Substitutions in an antibody Fv against a phage head-tail joining protein

The target was a phage head-tail joining protein from Sphingomonadaceae, possibly a single domain of it.

Target sequence: MRIESGKLDRRVELLAPMMKQNDIGEVLEQWCAVANFWAQRLELRTVDVARTSGTDDVARGRYLIRYRDDLSTNLRVAIDGTLYAITGIDEPDRRTMMIISVEGL

Starting Fv, numbered sequentially along each chain: VH: EVQLVQSGAEVKKPGESLNISCKASGYTFTDYWIAWVRQLPGKGLEWMGIIFPDDSEARYSPSFQGQVTISADKSISTAYLQWRSLKASDSAVYYCARMSESSTSFDLWGRGTLVTVSS VL: QSVLTQPPSVSGAPGQRVTISCAGSSSNIGDDNRAYWYQQLPGTAPKLLIYGNDRRPSGVPDRFSGSKSGTSASLAITGLQAEDEADYYCQSLDTSPTFRWVFGTGTKVTVL

Every structure and outcome here came from prediction, and no affinity was measured.

Round 1. We began with light G52Y+R55W, both in CDR-L2. The glycine backbone had hydrogen-bonded to target D69, and the arginine had rested against target R95 despite their like charges. In the prediction, the change seemed to hurt badly. The variant had no reliable placement on the target. Two large rings may have crowded this spot, but neither could be blamed individually.

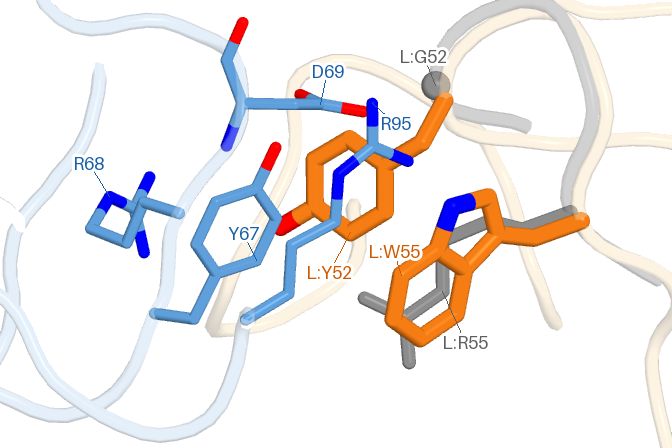
Light G52Y+R55W is overlaid on the earlier pose near target Y67, R68, D69 and R95, with old side chains gray, new ones orange and target residues blue. Each close-up shows one of several predicted models, with close polar atoms joined by dashes; some don't hold up in repeat predictions, and the text doesn't count them.

Round 2. Still working from the starting design, we tried light Y51T+G52I. Y51, a framework residue, had only grazed target D69, the hydrogen-bond partner of light G52. With this pair, the modelled complex seemed far more loosely bound. Again no dependable pose emerged. Both rounds had replaced the glycine, hinting that there was little room there, although it was never changed alone.

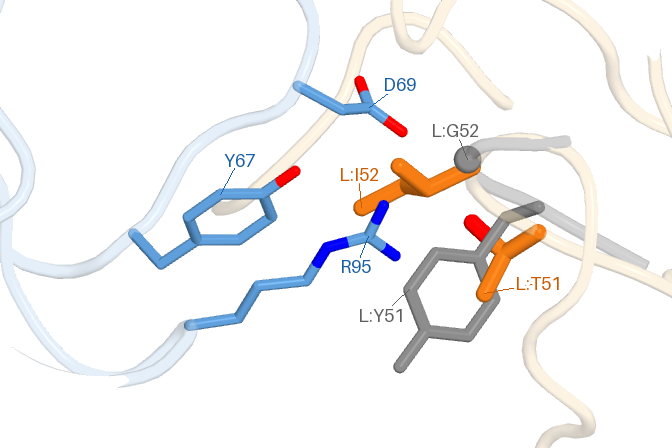
Light Y51T+G52I is overlaid on the earlier pose near target Y67, D69 and R95.

Round 3. Next came heavy S102G + light R34Y. The serine, in CDR-H3, had brushed target Y67, R68 and D69. The arginine, in CDR-L1, had lain against D69 and hydrogen-bonded to its backbone. This variant sharply reduced predicted binding relative to the current lead. Its position on the target was uncertain. Removing a positive charge beside an aspartate was a plausible cause, though the pairing left that open.

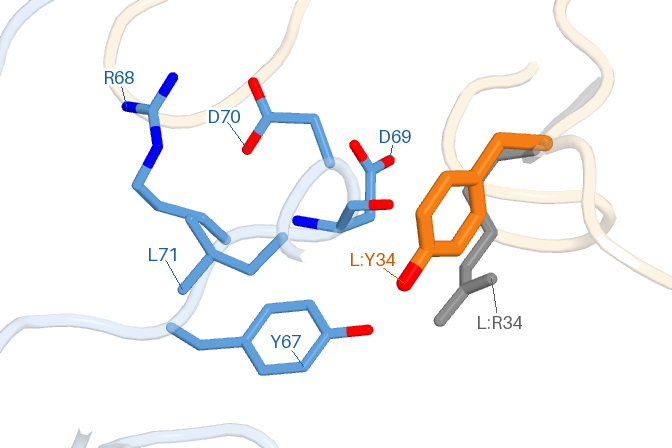
Light R34Y is overlaid on the earlier pose near target Y67, R68, D69, D70 and L71.

Round 4. Light Y36I replaced a CDR-L1 tyrosine that had both pressed against target D69 and hydrogen-bonded to it. The variant probably bound far worse, according to the prediction. No trustworthy pose remained to inspect. Isoleucine is shorter and has no hydroxyl, so it presumably could neither reach the aspartate as well nor offer it a polar partner.

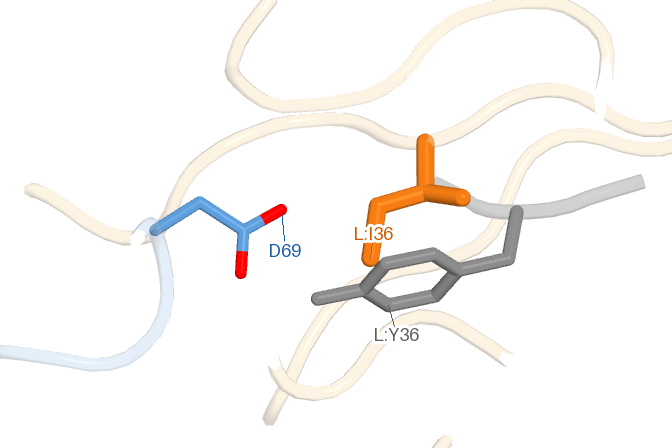
Light Y36I is shown with target D69.

Round 5. Heavy F52G removed a CDR-H2 ring that had sat against target N36. Binding was expected to increase, and the variant became the current lead. The glycine made no lasting contact with the target, but heavy D55 was no longer close to target E13. Separating those negative charges may have been the benefit, since the new residue supplied no contact of its own.

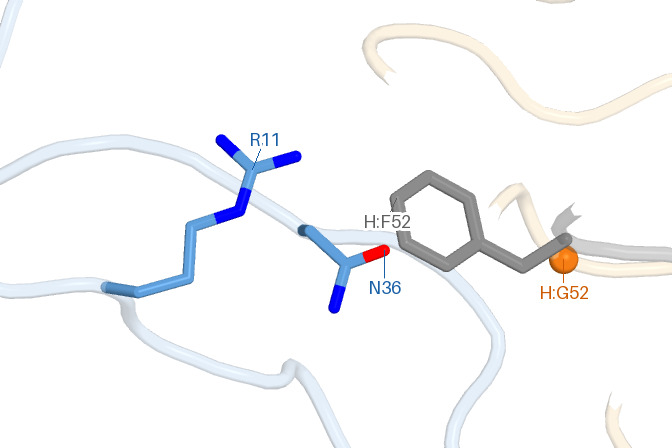
Heavy F52G is shown with target R11 and N36.

Round 6. To that lead we added light R55M+T98F. R55 had faced the positive target R95, while T98, in CDR-L3, had touched target M19 and hydrogen-bonded to its backbone. The change seemed to help predicted binding, and both substitutions were carried forward in the new lead. Methionine kept the contact with R95 without the like charge. Phenylalanine gave up the hydrogen bond but spread across target M18, M19, V27 and E29. Heavy P62 and Q65 also reached M19, and light F99 settled against target P17. Less repulsion and broader nonpolar packing were both reasonable explanations, and this round could not separate them.

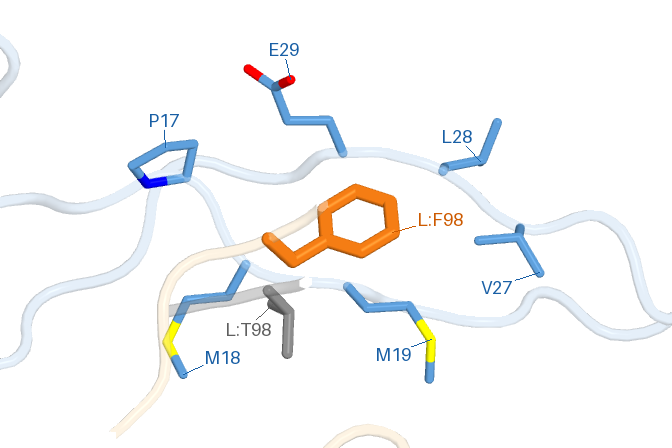
Light T98F is shown with target P17, M18, M19, V27, L28 and E29.

Round 7. We then tried heavy G52F+R59H, both in CDR-H2. The glycine had no persistent partner, whereas R59 had lain on target M18 and C32 and hydrogen-bonded to the backbone of target A33. With these substitutions, the modelled complex seemed more loosely bound. The restored ring only skimmed target R11 and N36. Histidine kept the arginine's contacts and added a hydrogen bond to target K20, so the contacts did not explain the decline.

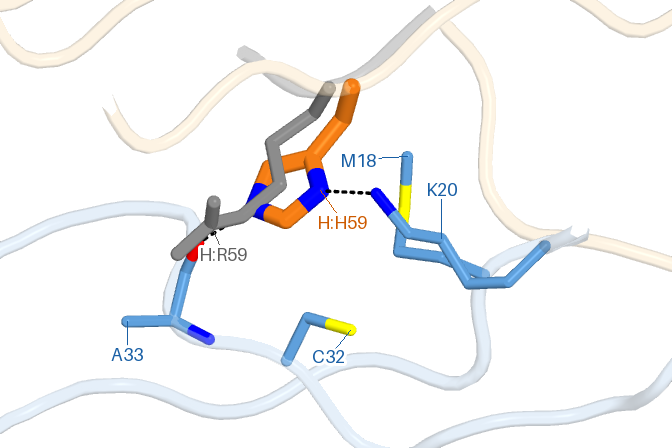
Heavy R59H is shown with target M18, K20, C32 and A33.

Round 8. Light F99I changed a CDR-L3 residue that had nestled among target A16, P17, V34 and L75, with a backbone-to-backbone hydrogen bond to P17. What it did to predicted binding was reduce it greatly. Isoleucine kept that bond and touched A16 and M18, but lost the packing against P17, V34 and L75. Being hydrophobic was apparently not enough, and the patch seemed to need the breadth of a ring.

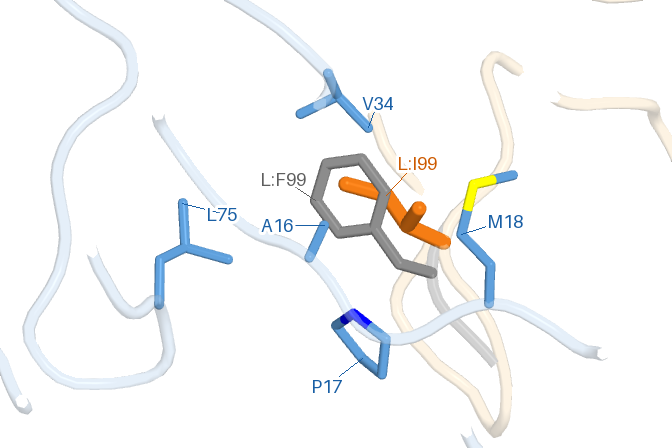
Light F99I is shown with target A16, P17, M18, V34 and L75.

Round 9. Heavy S102G was now tested alone. In the current lead, this serine's backbone hydrogen-bonded to the backbone of target D69. The variant was predicted to bind about equally well and was not kept. Glycine preserved the bond, which needs no side chain. Heavy S103 gained a hydrogen bond to D69, while heavy E101 lost its bond to target R68. In hindsight, light R34Y looked the likelier cause in round 3, although the background had since changed.

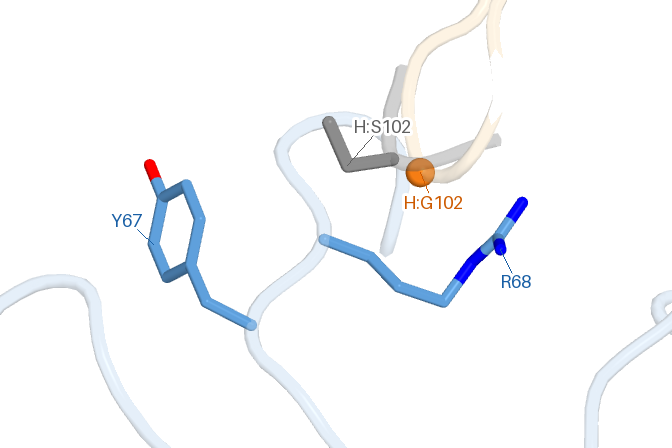
Heavy S102G is shown with target Y67 and R68.

Round 10. Light Y36F removed just the hydroxyl from the tyrosine that touched and hydrogen-bonded to target D69. Binding was expected to decrease relative to the current lead. The ring still lay against D69, but the hydrogen bond was gone. Alongside the larger loss with isoleucine in the starting design, this suggested that both hydroxyl and ring contributed.

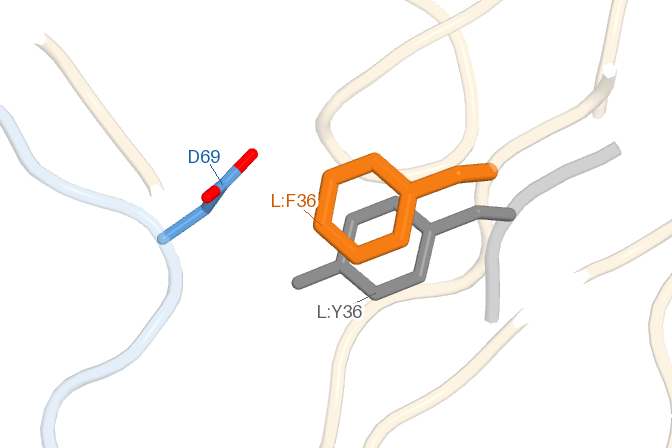
Light Y36F is shown with target D69.

Round 11. Heavy G52F, by itself, put the original ring back where glycine had no regular contact. The change seemed to do essentially nothing to predicted binding, and the lead kept its glycine. Phenylalanine again met target N36, without heavy D55 returning toward target E13. The gain in round 5 therefore seemed to depend on context, perhaps on that charge pair. This result also pointed to heavy R59H as the liability in round 7.

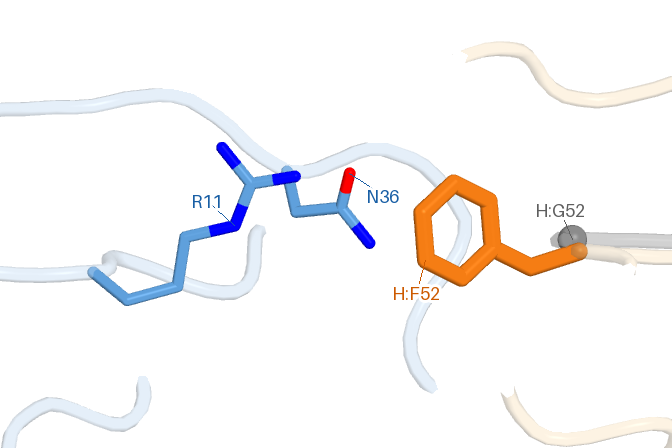
Heavy G52F is shown with target R11 and N36.

Round 12. Heavy W33R+R59H came next. W33, in CDR-H1, had covered target A33, V34 and A35, and R59 had contacted target M18, C32 and the A33 backbone. With this pair, the modelled complex seemed less tightly bound, so the lead stood. The new arginine kept the tryptophan's contacts and hydrogen-bonded to target N36, and heavy M99 reached V34 and A35. However, histidine lost the bond to A33, and heavy D55 was again near target E13. Those costs may have outweighed the gains, though neither substitution was isolated.

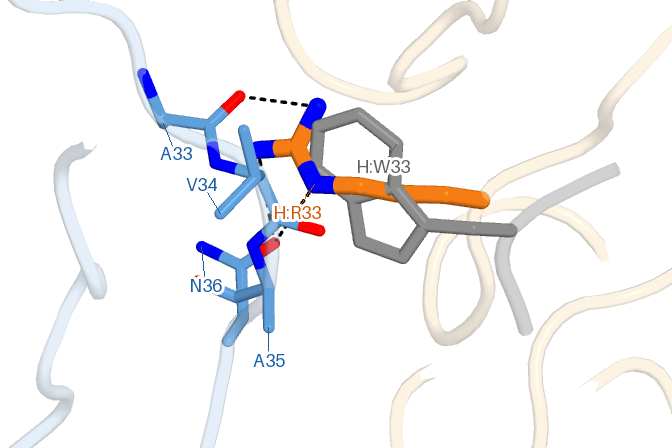
Heavy W33R is shown with target A33, V34, A35 and N36.

Round 13. Heavy S103G trimmed a CDR-H3 serine that had only marginal contact with target D69 and D70. Its effect on predicted binding was essentially nil, and the lead was unchanged. Glycine brushed the same residues and target R68, while light W101 slipped off target V34. The serine side chain had apparently been contributing little.

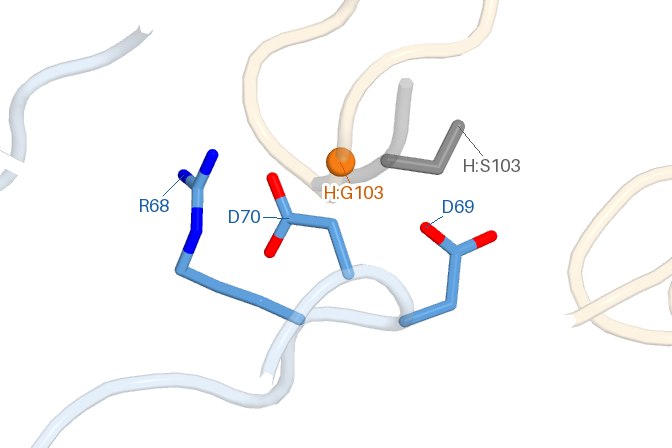
Heavy S103G is shown with target R68, D69 and D70.

Round 14. Light M55R+F99L altered the methionine against target R95 and the ring among target A16, P17, V34 and L75. By the prediction, the variant probably bound worse, and it was set aside. Arginine touched target Y67 and R95 but brought back the like-charge pairing. Leucine held the backbone bond to P17 and contacted A16, M18 and V34, yet no longer packed against P17 or L75. Light W101 also left V34. Either repulsion or thinner packing could have been responsible.

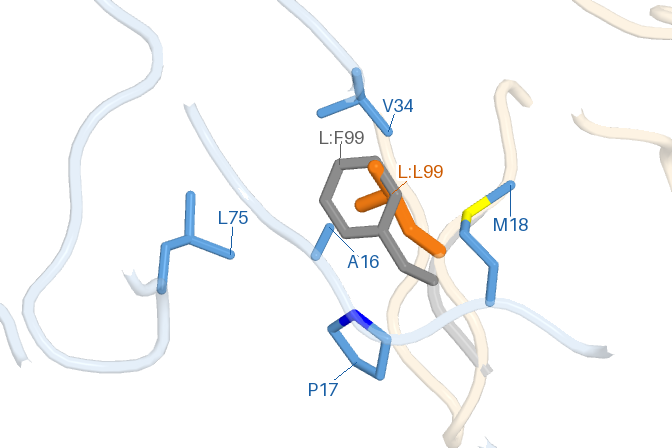
Light F99L is shown with target A16, P17, M18, V34 and L75.

Round 15. Heavy G52F+S102G combined changes at a glycine with no consistent partner and a serine whose backbone bonded to target D69. Binding was expected to stay level with the current lead, which we retained. The ring met target N36 and the backbone bond survived. As in round 9, heavy S103 gained a bond to D69 and heavy E101 lost one to target R68. Each change appeared as harmless in combination as it had been alone.

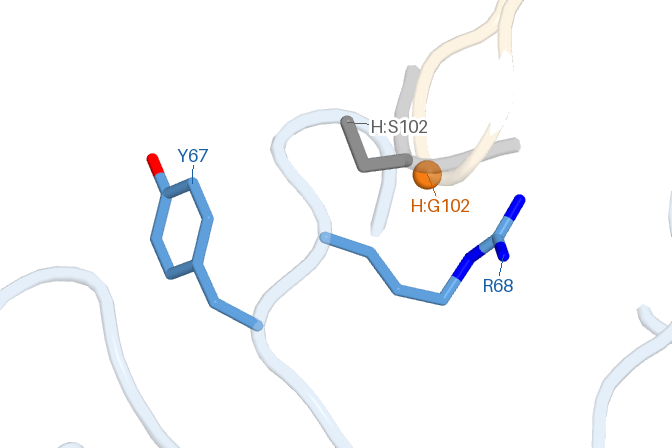
Heavy S102G is shown with target Y67 and R68.

Round 16. Heavy R59H + light F99L changed the arginine along target M18, C32 and A33, and the phenylalanine among target A16, P17, V34 and L75. The change seemed to hurt predicted binding severely, leaving the lead in place. Histidine lost the A33 hydrogen bond, and leucine kept its backbone bond but packed only on A16 and M18. Heavy W33 withdrew from target A33 and A35, and heavy I50 from V34. New contacts from heavy S102 to target R68 and light F98 to target L28 evidently did not compensate. Together, the substitutions may have loosened the whole grip around V34.

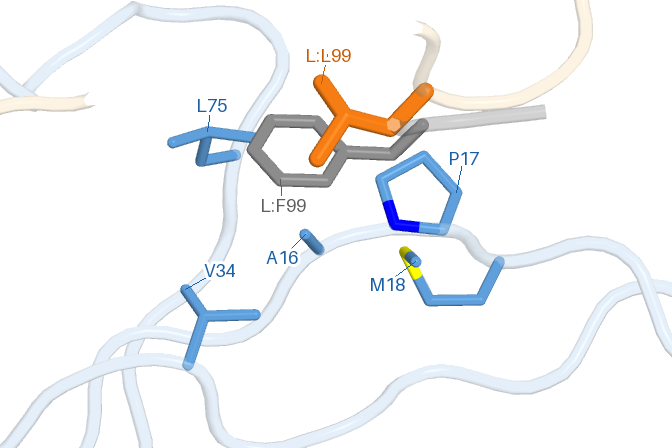
Light F99L is shown with target A16, P17, M18, V34 and L75.

Round 17. Heavy W33Q+R59K replaced the tryptophan over target A33 to A35 and the arginine beside target M18, C32 and A33. With these substitutions, the modelled complex seemed much more loosely bound, and no convincing pose was found. Glutamine lacks the broad ring, and lysine keeps the charge without the flat guanidinium group. Either loss might have mattered.

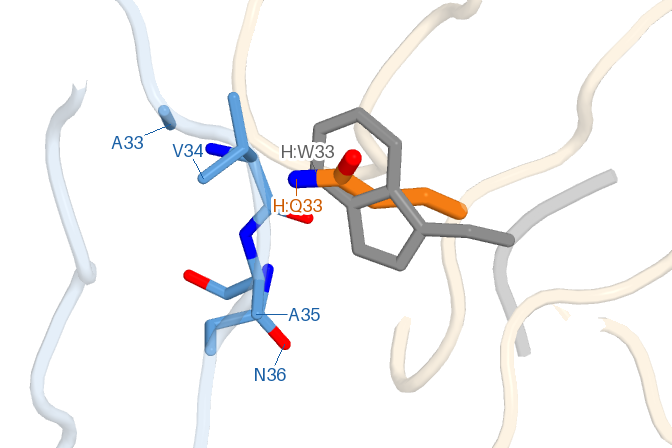
Heavy W33Q is shown with target A33, V34, A35 and N36.

The best design overall was the lead from round 6, carrying heavy F52G and light R55M+T98F. It was predicted to bind far better than the start, with moderate confidence in its interface.

Final sequence: VH: EVQLVQSGAEVKKPGESLNISCKASGYTFTDYWIAWVRQLPGKGLEWMGIIGPDDSEARYSPSFQGQVTISADKSISTAYLQWRSLKASDSAVYYCARMSESSTSFDLWGRGTLVTVSS VL: QSVLTQPPSVSGAPGQRVTISCAGSSSNIGDDNRAYWYQQLPGTAPKLLIYGNDMRPSGVPDRFSGSKSGTSASLAITGLQAEDEADYYCQSLDTSPFFRWVFGTGTKVTVL

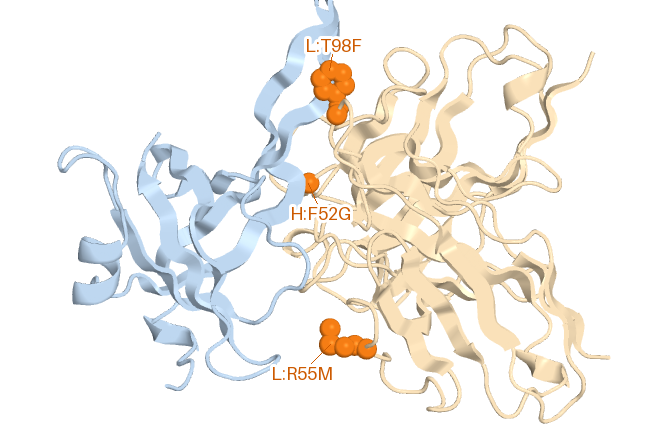
The final complex is shown with the target pale blue, the binder pale orange and side chains that differ from the start as orange spheres.

So what did this target want? On its strands, the predictions favored broad aromatic side chains: light F99 among target A16, P17, V34 and L75, and heavy W33 over target A33 to A35. Light F98 against target M18, M19, V27 and E29 fitted that pattern, though it arrived with another substitution. Heavy R59 was best left as arginine, on evidence from paired changes.

At the target's D69 loop, the predictions favored the ring and hydroxyl of light Y36 and, less directly, keeping light R34 and a small light G52. Beside target R95, they leaned toward neutral light M55, with light D54 supplying a salt bridge. Heavy positions 102 and 103 tolerated glycine, and heavy 52 accepted either glycine or phenylalanine in the final background. The things to avoid were smaller aliphatic residues at light 99, loss of the hydrogen bond from light 36 and, more tentatively, bulk at light 52 and like charges facing target R95 or E13.